Recognition of a Lentisphaerota carrier domain by a minibinder

A protein surface that mixes oily and charged side chains poses a double problem. A partner has to match the shape of the nonpolar groups while compensating any polar groups that it strips of water. Here the surface belongs to a carrier domain-containing protein from Lentisphaerota, and the partner is a helical minibinder of 68 residues. All structures and effects on binding are computed, so they are plausible estimates rather than measurements.

The target sequence, possibly one domain of a larger protein, is: MENPTADQVKAWLLEEISAITGTDAKLIDPSHSLSQNGISSMGFVELLIGISREFKIELLNSELSASDVASIDAFAAKIARTGS

The starting binder is: MKLSREERRKIRQEFSAEYLAKFLIKAAEANPDFFSEEDKRILYEAKEKLRKGESPQEVLKEFFEKNQ

A model of the two together, with the target as the first chain:
Amino acid sequence: MENPTADQVKAWLLEEISAITGTDAKLIDPSHSLSQNGISSMGFVELLIGISREFKIELLNSELSASDVASIDAFAAKIARTGS
Amino acid sequence: MKLSREERRKIRQEFSAEYLAKFLIKAAEANPDFFSEEDKRILYEAKEKLRKGESPQEVLKEFFEKNQ
């Protein structure tokens, strides 16, 4: 998917985090960080690889700050900005 | 599209050690909450391998084995 909206990215992230953690996507709190929602170091790597495949972007080629991953909402916004 | 567990294993096997090391080091520097102190120690060793022009493959193998 190219040129995704932040809402489209958020929906994708919730489903992917659900698959990684085994948590129902509806129980994942998008205002919380990835680690607060149960993502470990390996889960974070899997997310970044999945993002590369799904949205055709390489987040490592962009600046990624602590605020960008402070919440799922912030992360979705960063991904959407990077892919537009 | 969602990644299956099998696809996740294949991705780890398909990326070069140099790419994965750089990726993980950047992630740990930006987002230390995802990484234990043991993870950070291992990634710091991988960073030194890259600085010396050496392959970080064996150091990363330790990382993936501890995080399975």

Each variant is made from, and compared with, the best design so far, called the parent sequence. Substitutions are always in the binder. The starting design has no reliable placement on the target, so its residues have no assignable contacts.

The first variant, A30W, replaces a methyl group in the binder's second helix with a large indole ring. Predicted binding is essentially unchanged. The added nonpolar surface does not settle the binder on the target, and alanine stays.

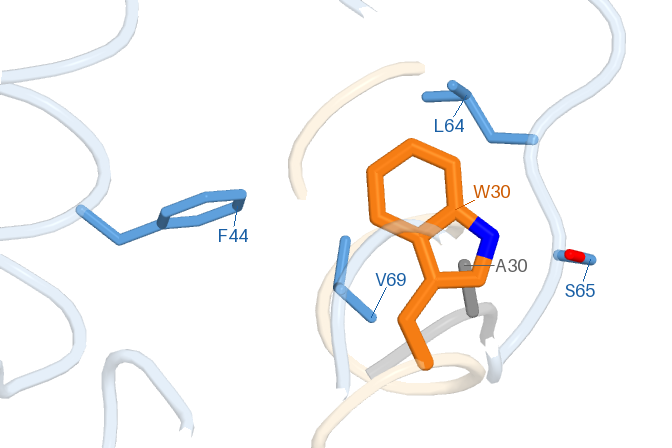
A30W is shown with the old side chain in gray, the new one in orange and target residues F44, L64, S65 and V69 in blue. These views use one predicted model apiece and draw its polar contacts as dashes; the description keeps to bonds found in a majority of the models.

F15V exchanges an aromatic ring for a small branched side chain in the loop after the first helix. This variant is neither a better nor a poorer predicted binder. Its position remains uncertain, and it is set aside.

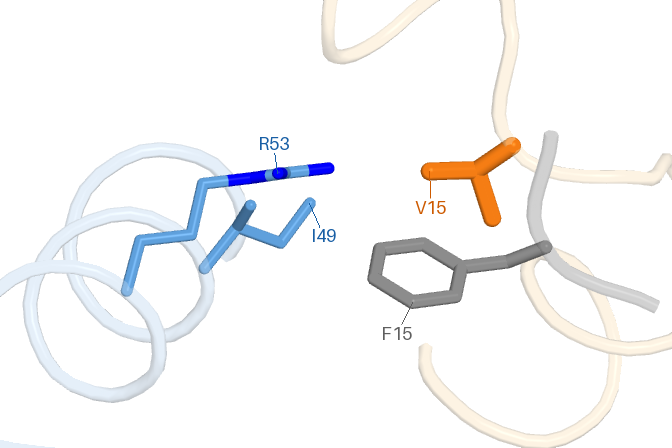
F15V is shown with target I49 and R53.

Y19T, F35W and D39Y together remove a ring from the second helix, enlarge one in the following loop and replace an acid in the third helix with tyrosine. The combination is predicted to impair binding and is dropped. Without a dependable complex, the loss has no structural explanation.

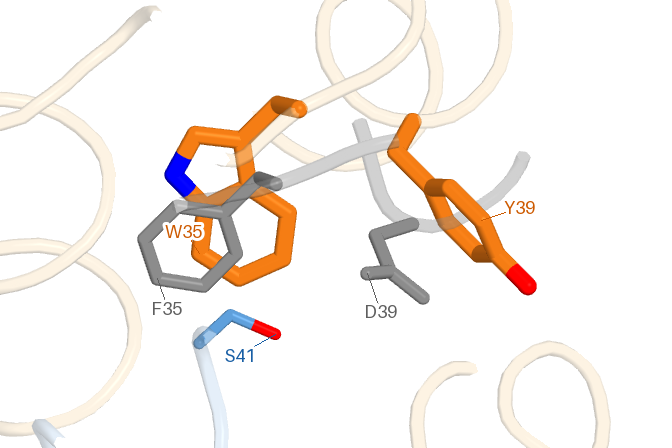
F35W and D39Y appear with target S41.

R12H, F23H and N31K place histidines in the first and second helices and a lysine just beyond the second. They are predicted to leave binding much as it was. No clear interface emerges, and the parent sequence stands.

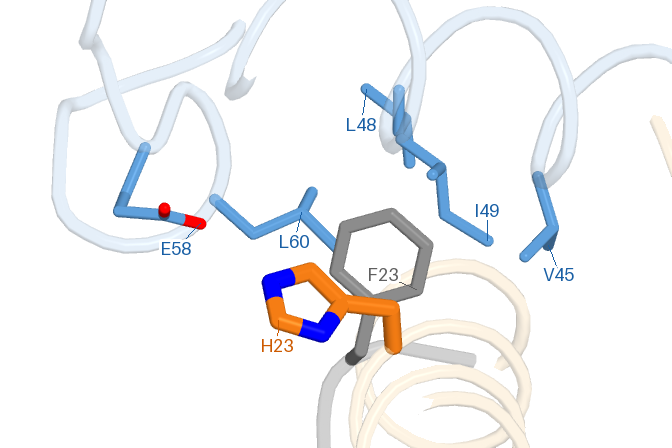
F23H is drawn with target V45, L48, I49, E58 and L60.

A30T returns to the alanine of the second helix with a small, branched, hydroxyl-bearing residue. Like tryptophan, threonine makes little difference to predicted binding. The placement is still unresolved, and alanine is kept.

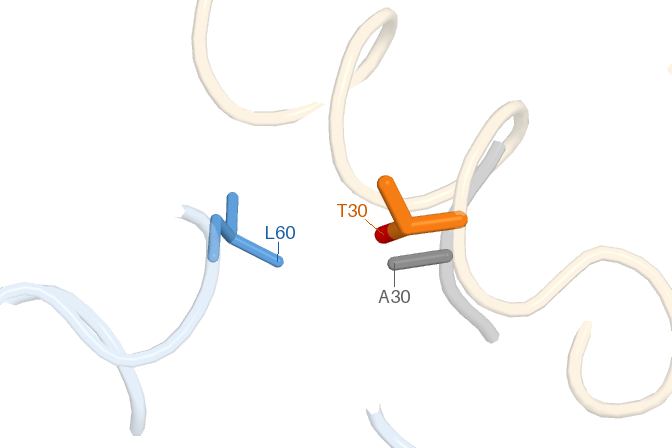
A30T is shown near target L60, with the old binder laid onto the new pose.

E7P removes a negative charge and a backbone amide hydrogen from the first helix. The predicted effect is negligible. Proline is often tolerated near the start of a helix, which may apply here, but the complex stays undefined and the substitution is not adopted.

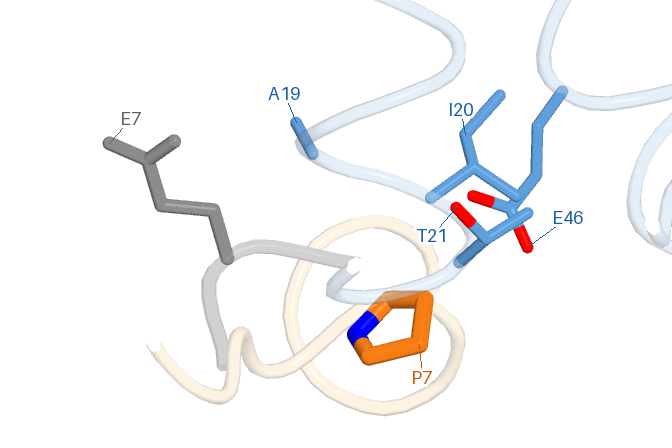
E7P is shown with target A19, I20, T21 and E46, with the old binder superposed on the new pose.

F23Y adds a hydroxyl to a phenyl ring in the second helix. It is predicted neither to boost nor to diminish binding. The binder still lacks a definite position, and phenylalanine remains.

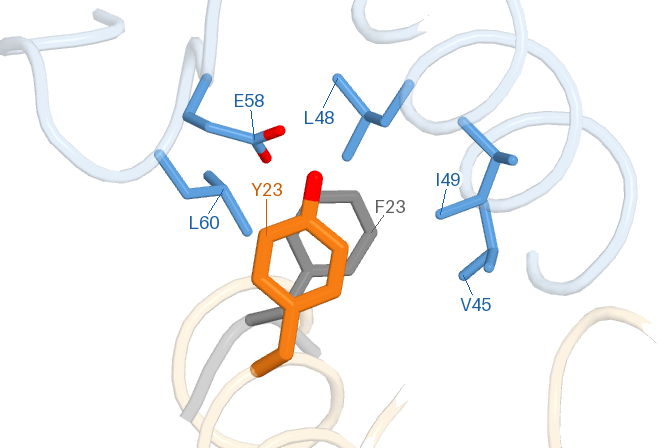
F23Y appears with target V45, L48, I49, E58 and L60.

K2N trades a long cationic side chain near the amino terminus for a short neutral amide. The variant is about as good a predicted binder as the parent sequence. It yields no trustworthy contacts and is not carried forward.

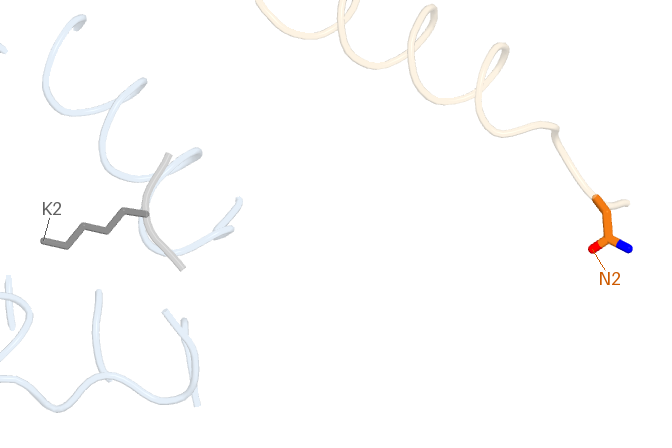
K2N is shown with the old binder laid onto the new pose and no target residue near enough to draw.

M1F, R8N and K26M make the first residue aromatic and remove positive charges from the first and second helices. Predicted binding hardly moves. The placement is again unreliable, and the starting design remains the parent sequence.

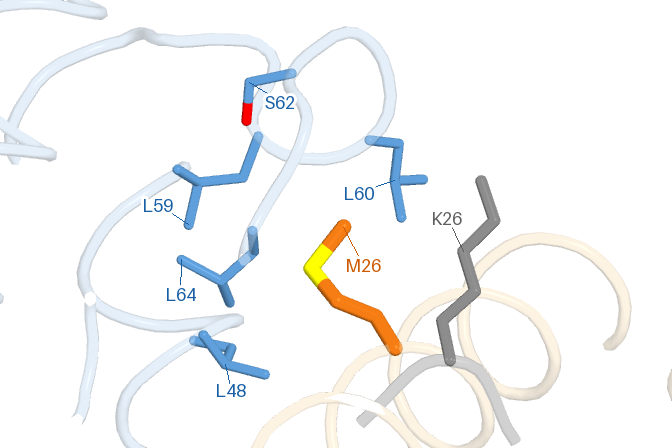
K26M is drawn with target L48, L59, L60, S62 and L64.

F34L replaces a flat ring with a smaller aliphatic side chain in the loop between the second and third helices. This variant is a better predicted binder and becomes the parent sequence. The complex now has a defined geometry, in which binder L34 rests against target L34, S35 and F44 and forms a main-chain hydrogen bond with the backbone of target S41. Leucine probably keeps the hydrophobic character that suits F44 while letting the loop seat more easily than a rigid ring does.

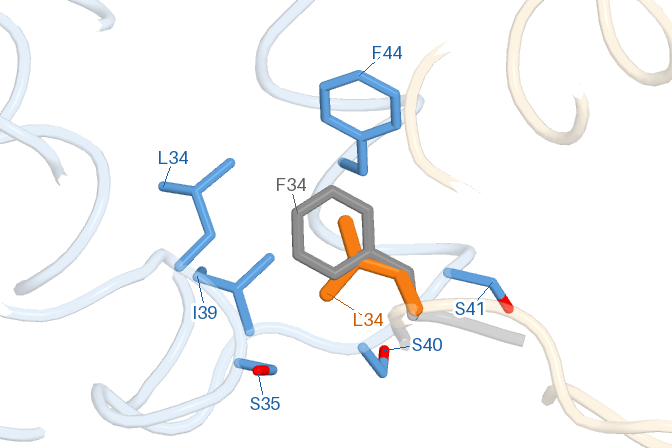
F34L is shown with target L34, S35, I39, S40, S41 and F44.

K26I alters a lysine in the second helix that lies against target L60 and hydrogen bonds to target N61. The substitution is predicted to diminish binding and is discarded. The binder loses its defined placement. Lysine offers a flexible hydrocarbon stem with a polar tip, and the shorter, branched isoleucine presumably cannot serve both purposes.

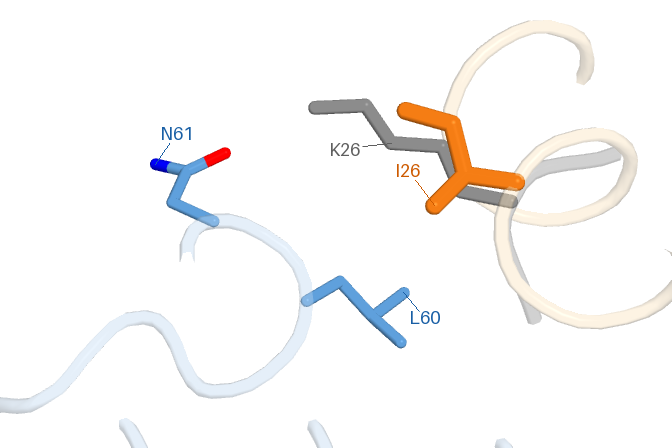
K26I is shown with target L60 and N61, with the variant laid onto the earlier design's pose.

F35L changes the loop phenylalanine that contacts target S41 and F44. The result is a far poorer predicted binder, so F35 stays. No reliable complex remains, which suggests that the ring supports either the interface or the shape of the loop. The same exchange thus has opposite effects at adjacent positions.

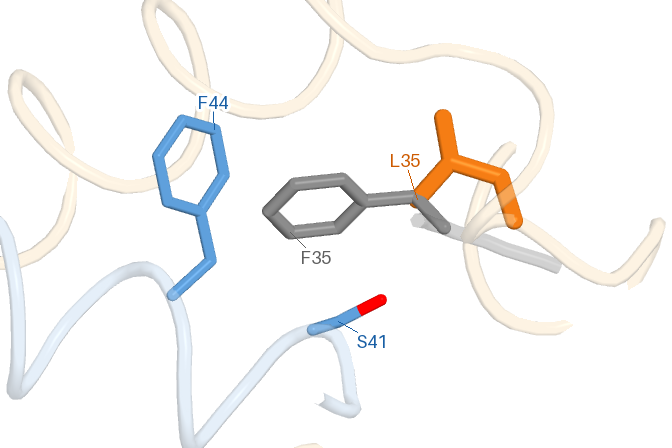
F35L appears with target S41 and F44.

M1S, L3R and F64I alter both ends of the binder. In the parent sequence, M1 grazes target E16, L3 lies against target E46 and I49, and F64 in the fourth helix meets target M42. Together the substitutions are predicted to improve binding, and all three enter the parent sequence.

R3 now forms salt bridges with target E16 and E46, leans on A19 and E46, and makes a backbone hydrogen bond to the main chain of A19. S1 only brushes target A19, and I64 has no persistent contact. Binder K2 gains contact with target T21 and G22, and F15 with target I49. Meanwhile K26 loses its bond to target N61, and binder L34 gives up its contact with target L34 and its bond to S41. A cation beside acidic residues is an attractive explanation for the gain, although the arginine is not tested alone.

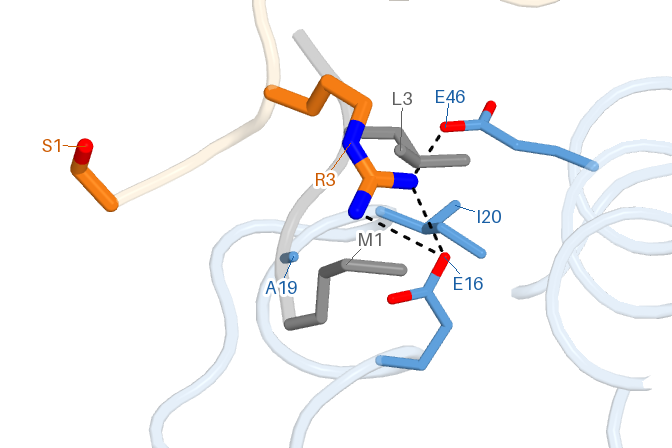
L3R and M1S are shown with target E16, A19, I20 and E46, with the old binder laid onto the new pose.

A27L enlarges an alanine in the second helix that sits against target F44. It is predicted to impair binding severely and is rejected. Leucine still touches F44, and binder R12 and F23 gain contacts with target M42 and V45, respectively. However, binder K22 leaves target L60, A30 leaves target L64, and K26 loses a hydrogen bond to the backbone of target S62. The extra bulk seems to act as a wedge that lifts the helix from this edge of the site.

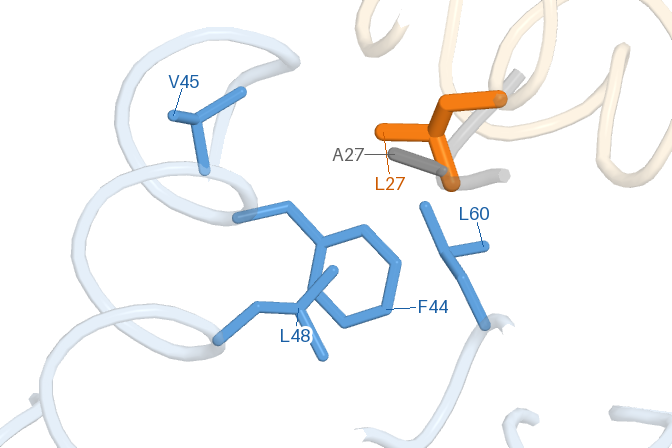
A27L is drawn with target F44, V45, L48 and L60.

R3Q, L20Y and L34F come together. R3 pairs with target E16 and E46, L20 in the second helix lightly touches target V45 and I49, and binder L34 contacts target S35, S41 and F44. This variant is a much poorer predicted binder and is not kept. Its placement is uncertain. The lost charge and the restored ring are both plausible causes, but neither can be separated from the tyrosine.

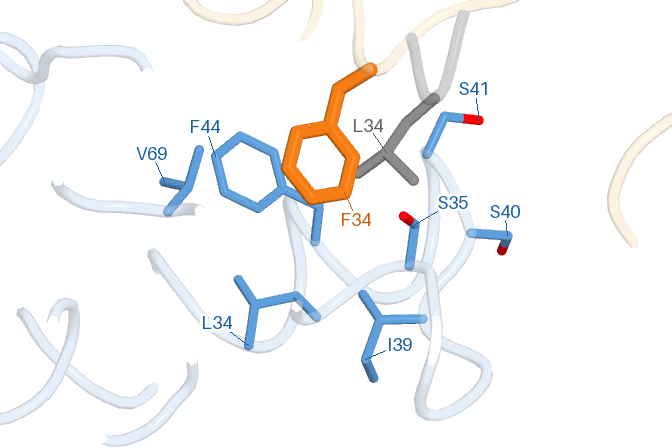
L34F is shown with target L34, S35, I39, S40, S41, F44 and V69.

S1Q, R3A and N67S change the salt-bridging arginine and two marginal residues, S1 near target A19 and N67, in the fourth helix, near target S41 and M42. They are predicted to diminish binding greatly, and the parent sequence is retained. The complex is no longer well defined. Since alanine cannot pair with the glutamates, R3A is the likeliest cause, though the other substitutions may contribute.

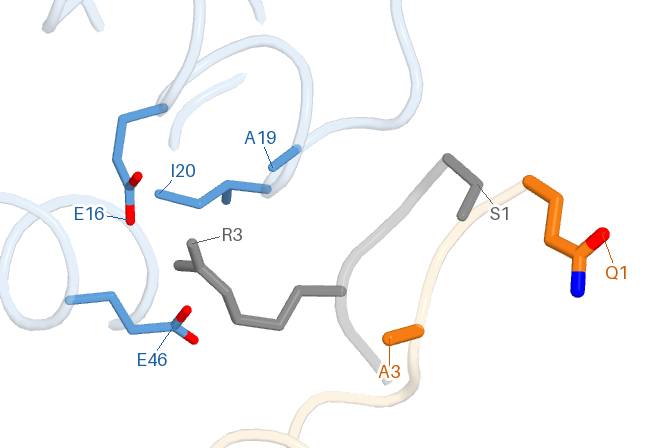
R3A and S1Q appear with target E16, A19, I20 and E46.

F23L replaces the ring in the second helix that rests on target L48 and L60. It is predicted to boost binding greatly and joins the parent sequence. Leucine keeps those partners and also reaches target V45 and I49. Elsewhere, binder K26 gains contact with target L59, and I64 with target M42. A branched aliphatic group probably nests among the target's own branched side chains better than a flat ring, allowing the surrounding surfaces to close. The histidine and tyrosine tried earlier are also flat rings, although they were tested before the binder had a defined placement.

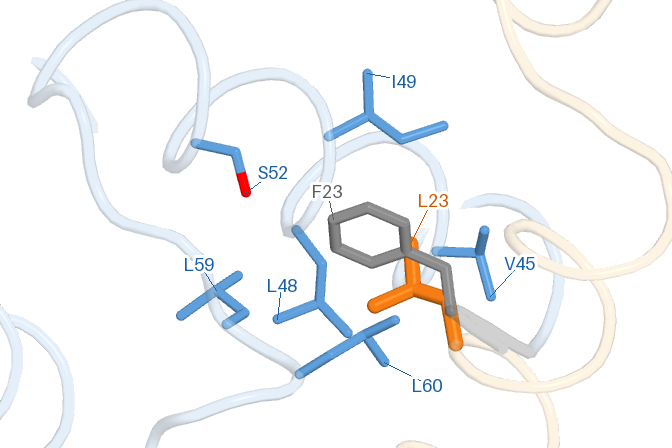
F23L is drawn with target V45, L48, I49, S52, L59 and L60.

L34F, now on its own, restores the original ring where leucine contacts target S35, S41 and F44. The variant is a far poorer predicted binder, and leucine stays. The ring touches target L34, S35, I39, F44 and V69, and the backbone bond to S41 returns, as does the bond from binder K26 to target N61. Yet R3 no longer lies against target E46, and binder Y19 and K22 both leave target L60. Accommodating the ring apparently shifts the whole binder, so that local gains come at the expense of the wider fit.

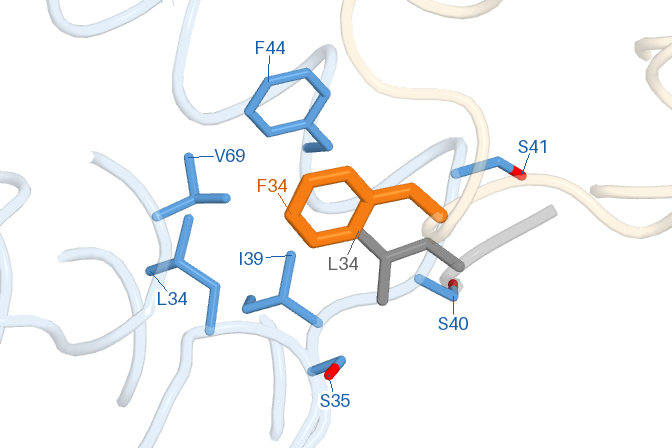
L34F appears with target L34, S35, I39, S40, S41, F44 and V69.

R3L, L34F and E54I replace the arginine paired with target E16 and E46, the leucine against target S35, S41 and F44, and a loop glutamate with no lasting target contact. The combination is predicted to impair binding sharply and is dropped. The binder cannot be placed reliably. L34F alone is enough for a large predicted loss, so the parts played by the other two are unknown.

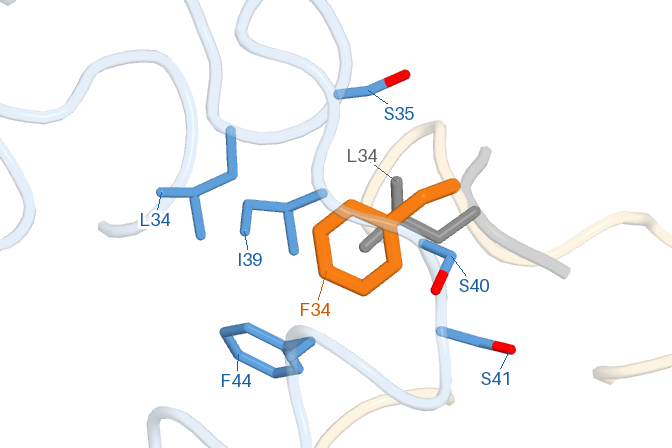
L34F is drawn with target L34, S35, I39, S40, S41 and F44.

The best design carries M1S, L3R, F23L, F34L and F64I. It is a far better predicted binder than the starting design, and its interface is modelled with confidence.

Its sequence is: SKRSREERRKIRQEFSAEYLAKLLIKAAEANPDLFSEEDKRILYEAKEKLRKGESPQEVLKEFIEKNQ

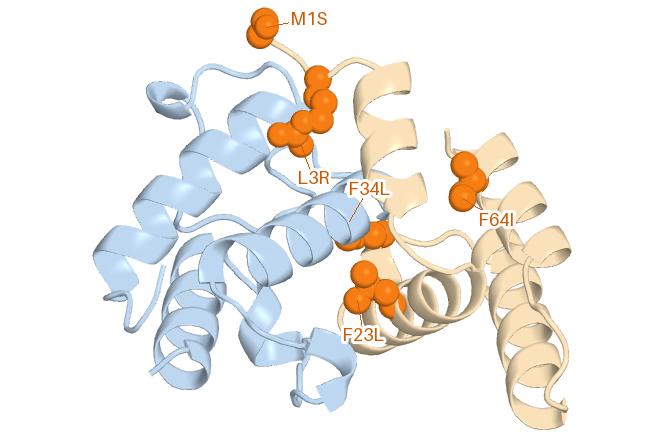
The final complex is shown with the target in pale blue, the binder in pale orange and the side chains that differ from the start as orange spheres.

The predictions favor a binder that covers the target's nonpolar face with side chains of carefully matched size. Leucine at binder position 23 suits the patch formed by target V45, L48, I49 and L60, and leucine at position 34 suits the region around target S35, S41 and F44. Position 27 is best left as a small alanine against target F44, whereas position 35 favors phenylalanine over leucine. Binder I11 and F15 extend the nonpolar cover over target I49, and F63 and I64 over target M42.

Around this core, the predictions favor complementary polar groups. Lysine at position 26 lies along target L59 and L60 and hydrogen bonds to the backbone of S62. Arginine at position 3 pairs with target E16 and E46, although its support comes only from combined substitutions. Binder R8 and E14 add modelled salt bridges to target E46 and R53, respectively, whose individual worth is untested. The changes to avoid are phenylalanine at 23 or 34, added bulk at 27, isoleucine at 26, leucine at 35 and, probably, a neutral residue at 3. A side chain that touches more of this target is expected to help only if the rest of the binder can stay seated.